Review of nanobody designs against the Rv2170 acetyltransferase helix site

The site in this review poses a mixed chemical problem. A helix offers a small greasy surface, made of L115, A116 and L120, but arginines R109, R114 and R119 stand among and around those residues. At one end, the loop residues G111, F112 and P113 add an apolar edge with an aromatic ring. At the other, strand residues N157, T182, D183 and T203 are polar or charged. A binder has to cover the greasy part without leaving the polar groups poorly matched.

The target is Rv2170, a GCN5-like protein acetyltransferase from Actinomycetes; the sequence shown may be one domain of it. Enzymes of this family transfer an acetyl group from acetyl-CoA to their substrates.

Target sequence: MAIFLIDLPPSDMERRLGDALTVYVDAMRYPRGTETLRAPMWLEHIRRRGWQAVAAVEVTAAEQAEAADTTALPSAAELSNAPMLGVAYGYPGAPGQWWQQQVVLGLQRSGFPRLAIARLMTSYFELTELHILPRAQGRGLGEALARRLLAGRDEDNVLLSTPETNGEDNRAWRLYRRLGFTDIIRGYHFAGDPRAFAILGRTLPL

The binder is a nanobody, a single antibody domain that reaches its target mainly through three loops, CDR1, CDR2 and CDR3. Residues are numbered sequentially along each chain, not by an antibody scheme.

Starting nanobody: QVQLVETGGGLVQPGGSLRLSCTASGFTKSINVMTWYRQAPGKQRELVAVIIRISGQTNYTDSVRGRFTISRDNTKNMVYLQMNSLKPEDTAVYYCNVGNSQSWGQGTQVTVSS

Predicted structure:
Amino acid sequence: MAIFLIDLPPSDMERRLGDALTVYVDAMRYPRGTETLRAPMWLEHIRRRGWQAVAAVEVTAAEQAEAADTTALPSAAELSNAPMLGVAYGYPGAPGQWWQQQVVLGLQRSGFPRLAIARLMTSYFELTELHILPRAQGRGLGEALARRLLAGRDEDNVLLSTPETNGEDNRAWRLYRRLGFTDIIRGYHFAGDPRAFAILGRTLPL
Amino acid sequence: QVQLVETGGGLVQPGGSLRLSCTASGFTKSINVMTWYRQAPGKQRELVAVIIRISGQTNYTDSVRGRFTISRDNTKNMVYLQMNSLKPEDTAVYYCNVGNSQSWGQGTQVTVSS
């Protein structure tokens, strides 16, 4: 079996939204039904200016044999229909976005001066979702997805939020530290979420 | 205990230049932002310039944009303010600060007078 990274245009992500949400729910170990609750949010994100997504997909030996030439790469159609192992997406930050509004409040509470907040919010890509199916973890796919997603981005910085479960002793935190992300806010509680989050950031390009 | 020492102030004529320095010591936390403030007689202390640690990116209040430049030395927790094309309205005591520290130095006086 072979793994490929592909770009997901908005129409492909809308068509494959169920698969992407299954990867998310399985990776986060959320309850069944979370997919349906989150779908409207992910659909709204797809419509944001500058939204971008990538996926890791798995091509079986049977699907490669149907390509009719073992030296040829799978067709675009074969890749766009292949089983999804991982997904990442994001978009440029903007003043009307709820996540940005929450992060601005967190920055203010952390004592950032208004000029620093304004500068940081001027140009960033929000790495909104990055998930790998449990069975596909440990193969460097998270790093590969992040690098492909962020390659060629024109924003000054990338920002993300991640739960502080078990402090920094989990796979996502190890990935972000390896990618050079540093702390901006710690111990932050988004409105309506009892969990503590970190806001992490770094300059682009990676 | 955070200790902040500002230097480099003085008396200059309009159109002149000064370079302020801030030595910061005694930190036990990660510093995300370094700032310059100023306080003119009878006025509240105001933000002048900021520099963000993770990227070196800067921002300025409108009245100094294009004339002042904030910079830092990452290895020494030092911050600088290069002030060009000085105007009488820039007359103030200048203070640096780091993060959201409640400790302040004595500041350095900048006087722009013909």

None of these nanobodies has been made or tested: the structures are models, and every effect on binding is a prediction.

In the starting model, CDR2 lies along the target helix. The binder's V50 and I52 cover A116 and its apolar neighbors, Q57 and N59 combine packing with hydrogen bonds, and I54 reaches toward I184 and G201. CDR1 places N32 on F112, and V33 and T35 on P113. CDR3 contributes little more than N100 against G111. This design is the first current lead.

1. The first variant is Q57Y, a change in CDR2. It comes out behind in the prediction. In the current lead, Q57 packs on the target's R119 and hydrogen-bonds to N157, so one side chain serves both a charged residue and a polar one. With Y57 the model gives no placement reliable enough to read contacts from. Tyrosine is larger than glutamine and lacks its amide, and this may be why it does not take over both roles. The starting design remains the lead.

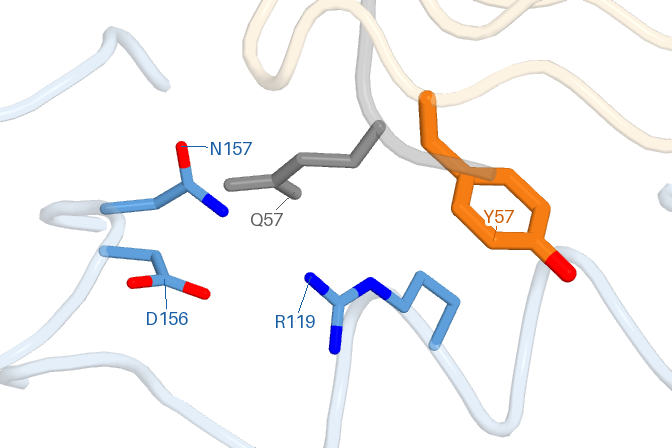
Close-up of Q57Y near the target's R119, D156 and N157, with the old side chain gray, the new one orange and the target residues blue. Dashes in these pictures mark polar contacts in a single prediction; a bond that most other predictions lack is treated as absent in the text.

2. This variant combines V50A in CDR2 with G99L in CDR3. The pair is disfavored by the calculation. V50 packs on P113, L115 and A116 in the lead, while G99 only grazes G111. Neither replacement can be assigned dependable contacts, because the variant's binding pose is itself uncertain. Alanine is smaller than valine and would be expected to cover less of the apolar patch, but the two changes arrive together and the loss cannot be divided between them. The lead does not change.

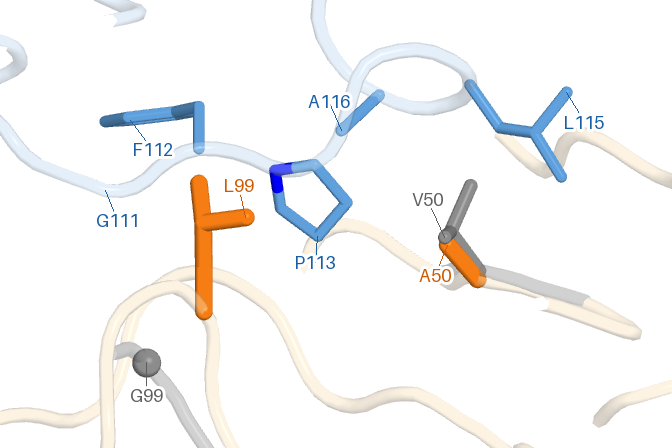
Close-up of V50A and G99L, with the variant laid onto the earlier design's pose, near the target's G111, F112, P113, L115 and A116.

3. The next variant is R53T, in CDR2. The calculation sees essentially no difference from the current lead. R53 sits at the margin of the interface, with only slight contact to T182 and D183, and T53 has no lasting contact with the target at all. Nearby, I54 also gives up its packing on I184. An arginine close to an aspartate might look valuable on charge alone, but so slight a contact probably contributes little here. With no predicted gain, the change is not carried forward.

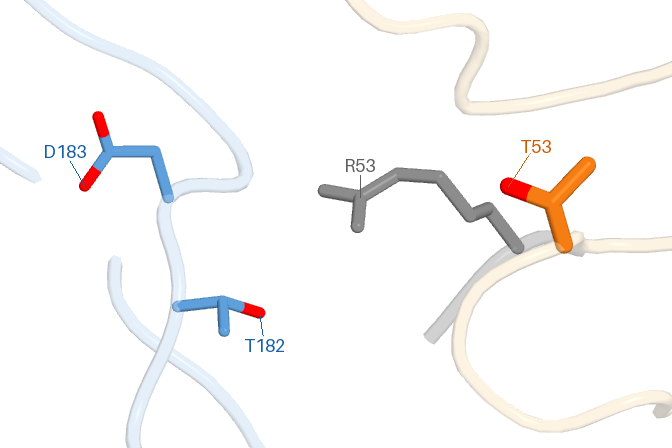
Close-up of R53T near the target's T182 and D183.

4. Two loops change in this variant, with N32G in CDR1 and S55D in CDR2. It comes out behind the current lead. N32 packs on the aromatic F112, and S55 lies at the fringe of N157 and T203 with little real contact. The model does not settle on a trustworthy position for the variant, so what G32 and D55 do is unknown. Glycine has no side chain to lay against F112, which may be part of the loss, but the added acid at position 55 could matter too. The starting design stays in place.

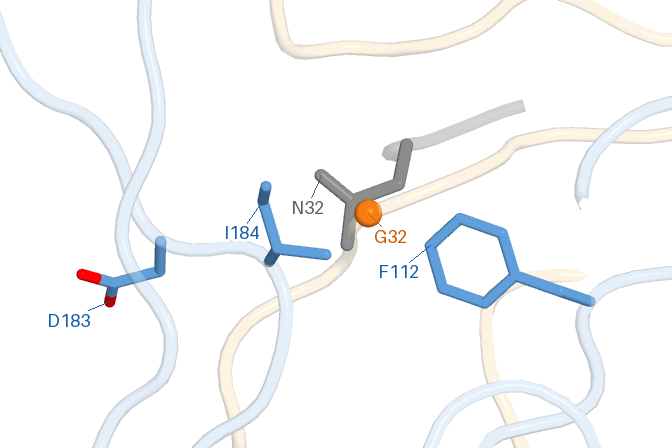
Close-up of N32G near the target's F112, D183 and I184.

5. Here T58D and N59L change neighboring CDR2 residues. The prediction puts the variant level with the current lead. In the lead, the backbone of T58 hydrogen-bonds to R119, while the side chain of N59 hydrogen-bonds to the backbone of L115 and packs on L115 and R119. D58 has no lasting contact. L59 loses the hydrogen bond but packs on L115, A116 and R119. Elsewhere, N32 gains I184, I54 gains R202, and N100 forms a backbone-to-backbone hydrogen bond with S110; in exchange V33 loses P113, V50 loses L115 and I52 loses R119. A plausible reading is that leucine's apolar contact offsets the lost polar one, though the paired change prevents a firm conclusion. Neither change is kept.

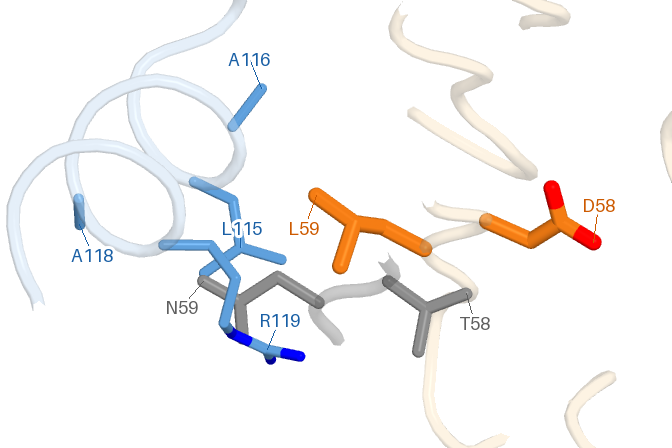
Close-up of N59L and T58D near the target's L115, A116, A118 and R119.

6. This variant joins G56S in CDR2 to G99P in CDR3. It is strongly favored by the calculation, a large predicted gain. Position 56 has no lasting contact with the target either before or after the change. At position 99, the glycine's slight touch on G111 becomes real packing by P99, and the neighboring S55 now packs on T203. Proline has a side chain where glycine has none, so it can plausibly cover more of the loop at G111. The contacts point toward G99P, but neither change is seen alone, so the credit remains shared. Both are carried forward in the new lead.

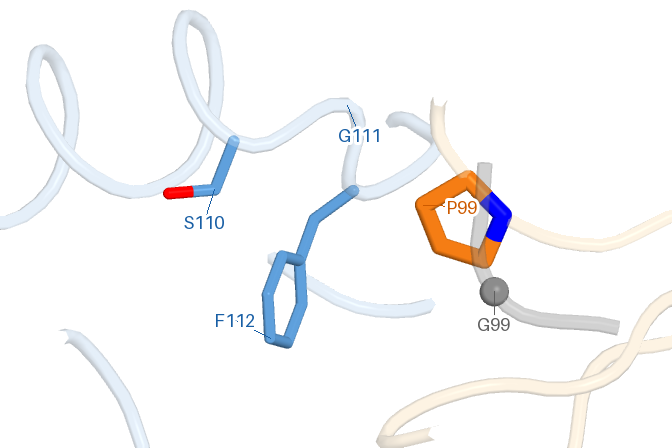
Close-up of G99P near the target's S110, G111 and F112.

7. Q57I returns to the CDR2 glutamine, now in the new lead. The result is a large predicted loss. Q57 still packs on R119 and hydrogen-bonds to N157 in this background. I57 cannot be placed with any assurance, so its own contacts remain unknown. Isoleucine is wholly apolar and cannot hydrogen-bond through its side chain, which probably leaves N157 without the partner it had. The lead keeps Q57.

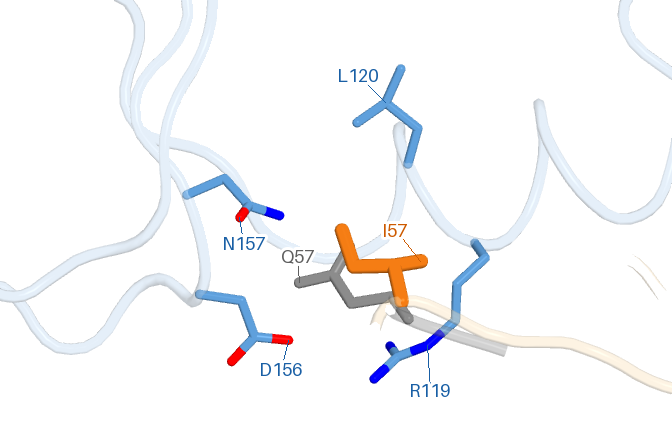
Close-up of Q57I near the target's R119, L120, D156 and N157.

8. The next variant pairs T35I in CDR1 with I52L in CDR2. It comes out ahead in the prediction, by a plain margin. I35 packs on P113, as T35 does. L52 keeps the contacts of I52 with A116 and R119 and adds L120, and the backbone of T58 gains a hydrogen bond to R119. Replacing a partly polar threonine with isoleucine plausibly suits the apolar surface of P113, while leucine extends contact along the helix. The two effects are not separated, and both changes enter the new lead.

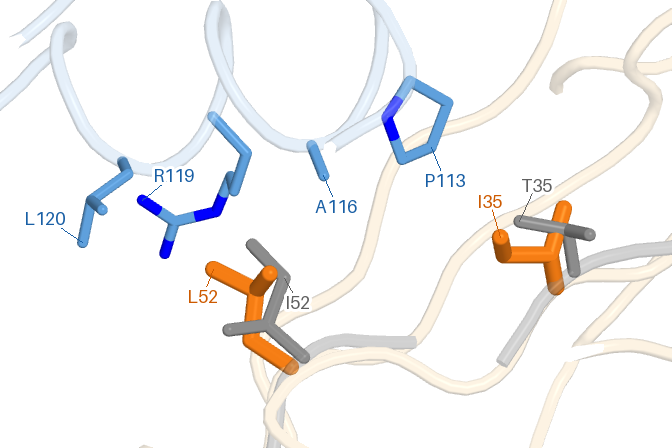
Close-up of I52L and T35I near the target's P113, A116, R119 and L120.

9. V33L in CDR1 and P99L in CDR3 appear together in this variant. It falls far behind the current lead in the prediction. V33 packs on F112 and A116; L33 keeps both and adds P113. P99 packs on G111; L99 keeps that and adds F112. Away from the changed positions, L52 loses A116 and N59 loses R119. The larger side chains may disturb the packing of CDR2 on the helix, though this is only an inference and the blame cannot be divided. V33 and P99 both stay.

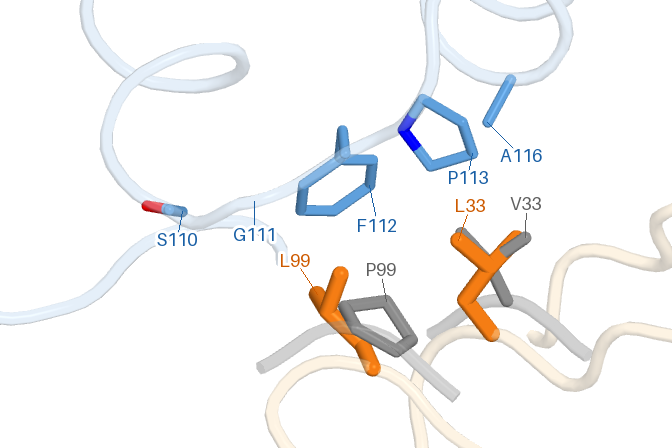
Close-up of V33L and P99L near the target's S110, G111, F112, P113 and A116.

10. V33L comes back, this time with I54N in CDR2. Again the calculation gives a large predicted loss. In the lead, V33 packs on F112 and A116, while I54 packs on N157, G201 and R202. The variant has no dependable pose, so new contacts cannot be listed for either residue. Asparagine is polar where isoleucine is greasy, and that may weaken the packing around position 54, but V33L changes at the same time. The lead is unaltered.

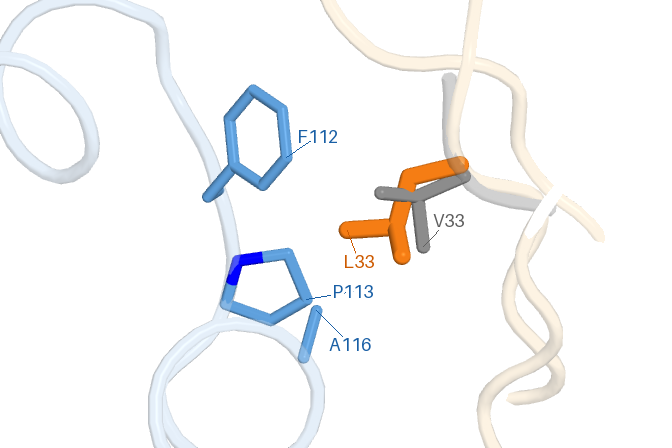
Close-up of V33L, with the variant laid onto the earlier design's pose, near the target's F112, P113 and A116.

11. N100G is a single change in CDR3. It is disfavored by the calculation. The side chain of N100 hydrogen-bonds to the backbone of S110 in the current lead. G100 retains only a faint contact with S110 and G111. Since glycine has no side chain, the hydrogen bond cannot be kept, and its loss is the likeliest reason for the result. N100 therefore remains in the lead.

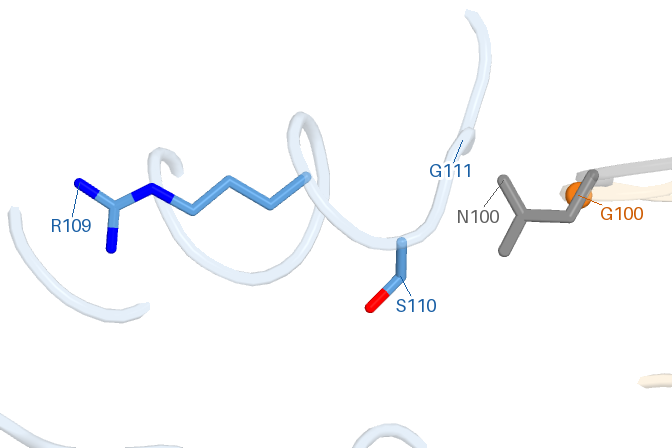
Close-up of N100G near the target's R109, S110 and G111.

12. L52F changes the CDR2 residue that lies over the helix. The variant comes out ahead of the current lead, a plain predicted gain. F52 packs on the same three target residues as L52: A116, R119 and L120. Around it, L47 gains R114 and I54 gains T182, while I54 gives up G201 and R202 and S55 gives up T203. The broader aromatic side chain may cover the apolar helix surface and the arginine beside it more fully, although the list of partners at position 52 is unchanged. F52 becomes part of the new lead.

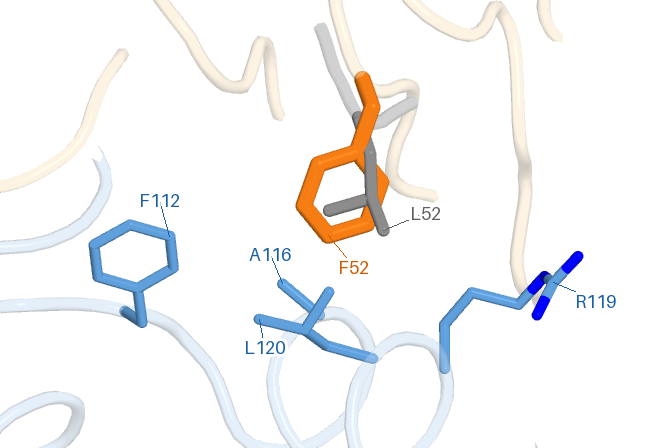
Close-up of L52F near the target's F112, A116, R119 and L120.

13. N100E places an acid at the CDR3 asparagine. It is a large predicted loss. N100 again begins with its side-chain hydrogen bond to the backbone of S110. The model offers no reliable view of how E100 sits. Glutamate is longer than asparagine and negatively charged, so it may not fit the place held by the small, neutral amide, even with arginines in the region. The lead keeps N100.

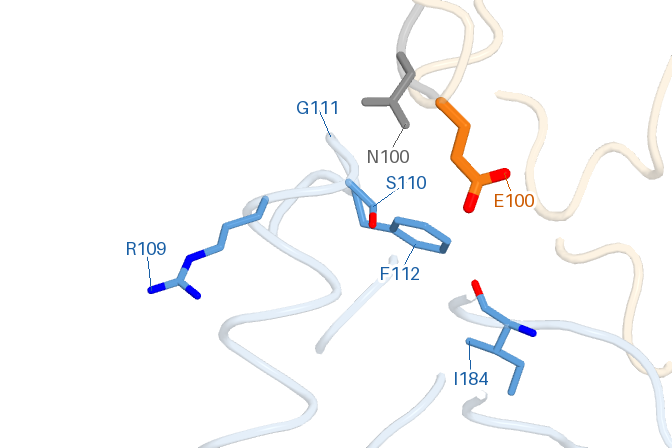
Close-up of N100E near the target's R109, S110, G111, F112 and I184.

14. This variant carries V33L in CDR1 and Q57L in CDR2. It ends far behind in the prediction. L33 packs on F112 and A116, as V33 does, and adds P113. L57 still packs on R119 and now also on N157, but the hydrogen bond to N157 is gone. F52 and P99 each gain F112, whereas L47 loses R114, V50 loses L115 and F52 loses R119. Packing a greasy leucine against a polar asparagine is probably a poor substitute for hydrogen bonding to it. How much of the loss belongs to V33L is unresolved, and neither change is kept.

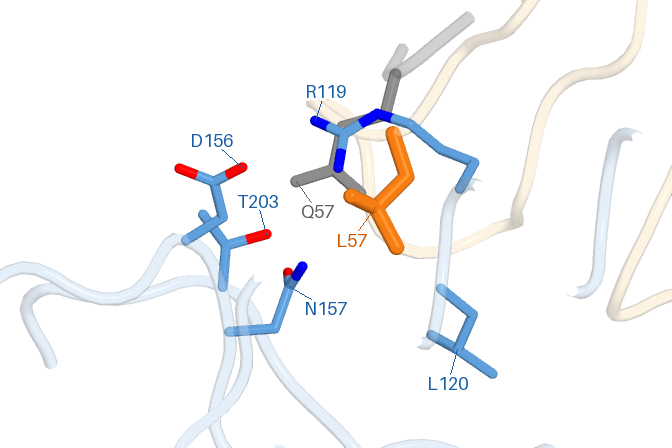
Close-up of Q57L near the target's R119, L120, D156, N157 and T203.

15. I54G is a single change at the CDR2 position facing the strand residues. The calculation strongly disfavors it. I54 packs on T182 in the current lead, and G54 has no lasting contact with the target. Other residues shift: N32 hydrogen-bonds through its side chain to the backbone of D183 but loses F112, while P99 gains F112. Removing the whole apolar side chain probably costs more than these new contacts return. I54 stays.

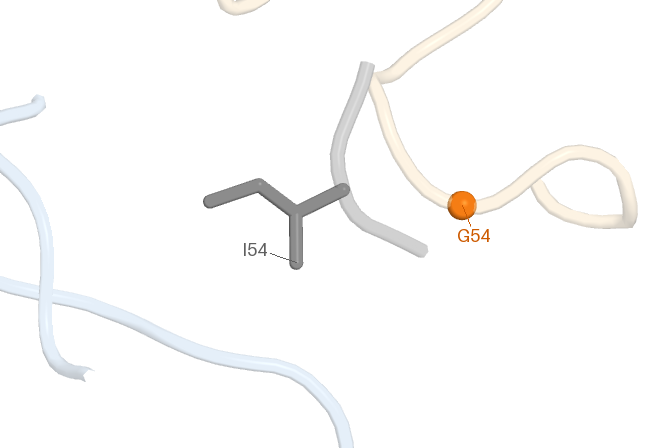
Close-up of I54G, with the old binder laid onto the new pose; no target residue is close enough to be drawn.

16. S55L in CDR2 is combined here with N100G in CDR3. The variant comes out behind the current lead. S55 has only marginal contact with T203, whereas L55 packs on R202 and T203. At the other position, the hydrogen bond from N100 to the backbone of S110 is replaced by the faint contact of G100 with S110 and G111. N32 gains a side-chain hydrogen bond to the backbone of D183 and loses F112, and P99 gains F112. The loss of N100's polar side chain may explain the result, as leucine's added packing evidently does not make up the difference. The lead is retained.

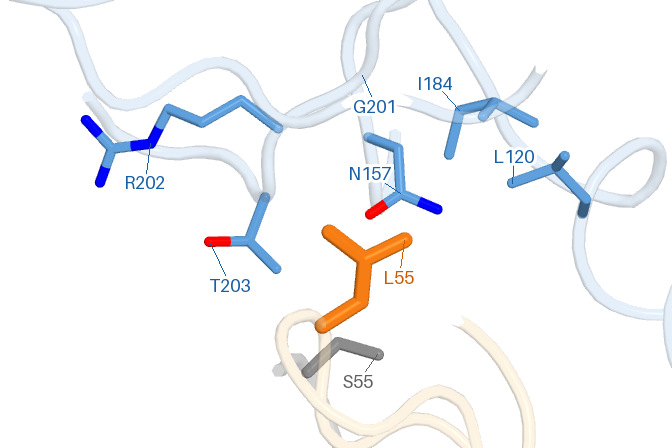
Close-up of S55L near the target's L120, N157, I184, G201, R202 and T203.

17. N32P is a single change in CDR1. It is a predicted loss of plain size. N32 packs on F112, and so does P32. The listed contacts therefore do not explain the result; keeping the same aromatic neighbor is not enough to keep the predicted binding. The lead goes forward with N32.

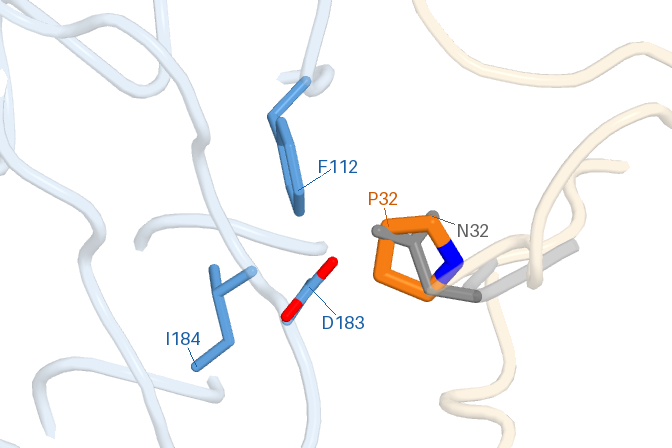
Close-up of N32P near the target's F112, D183 and I184.

18. V33L and N100G come together in this variant. The outcome is a large predicted loss. L33 packs on F112, P113 and A116, one partner more than V33 has. G100 loses the hydrogen bond that N100 makes to the backbone of S110 and keeps only slight contact with S110 and G111. N32 also loses F112, and L47 loses R114. The missing polar side chain at position 100 is a likely part of the cost, but the pair leaves the share due to V33L open. The current lead stands.

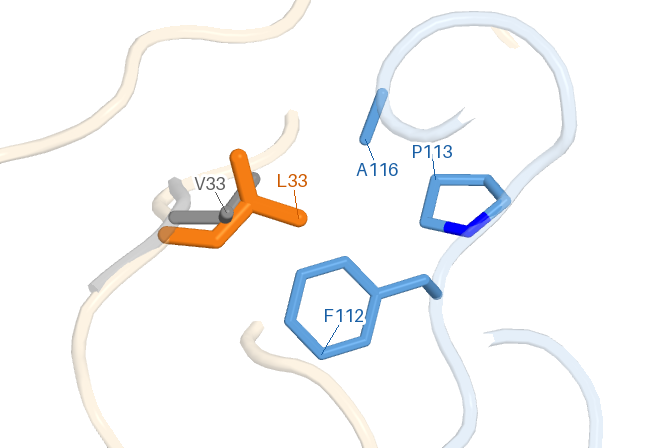
Close-up of V33L near the target's F112, P113 and A116.

With every variant considered, the overall best is the lead established by L52F. Relative to the starting design it carries T35I, I52F, G56S and G99P, and together they give a large predicted gain.

Final nanobody: QVQLVETGGGLVQPGGSLRLSCTASGFTKSINVMIWYRQAPGKQRELVAVIFRISSQTNYTDSVRGRFTISRDNTKNMVYLQMNSLKPEDTAVYYCNVPNSQSWGQGTQVTVSS

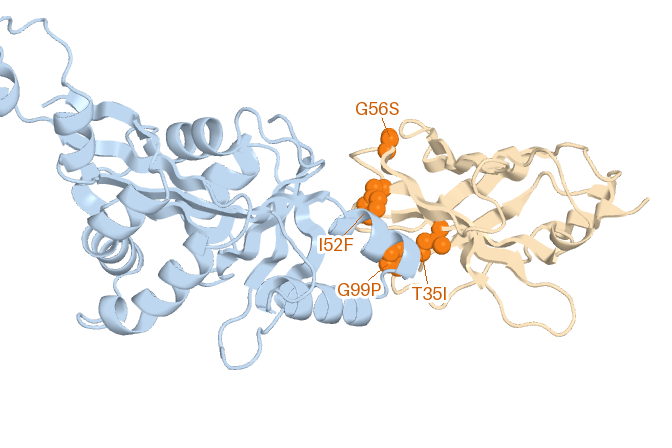
The whole final complex, with the target pale blue, the binder pale orange, and the side chains that differ from the start shown as orange spheres.

What this target wants, as far as the predictions show, is an apolar center with specific polar contacts around it. Binder position 52 lies over A116, R119 and L120, and the predictions favor a large apolar side chain there: phenylalanine improves on leucine when changed alone, while leucine's own advantage over isoleucine was seen only alongside T35I. Position 35 faces P113 and appears to accept isoleucine well, with the same reservation. Position 54 should stay apolar; removing its side chain is costly alone, and asparagine also loses, though beside V33L.

The polar positions need equal care. Keep glutamine at 57, where it packs on R119 and hydrogen-bonds to N157. Tyrosine and isoleucine lose there on their own, and leucine loses in company with V33L. Keep asparagine at 100 for its hydrogen bond to the backbone of S110; glycine and glutamate both lose as single changes. Asparagine is also favored at 32, since proline loses alone despite keeping F112, and glycine loses in a pair.

At 99, proline belongs to the most successful early pair, while leucine appears only in losing pairs; G56S shares the credit for that gain. Valine at 33 is the safer choice, because every variant with leucine there falls far behind, although V33L never appears alone. Valine at 50 has support only from a losing pair. Asparagine at 59 is less settled, as leucine there, paired with T58D, is predicted to make no difference.

The broader caution is that extra contacts do not guarantee a predicted gain. L33 and L55 both touch more of the target, yet every variant containing them loses. The predictions favor filling the apolar surface at 52 while leaving the hydrogen-bonding side chains at 57 and 100 intact.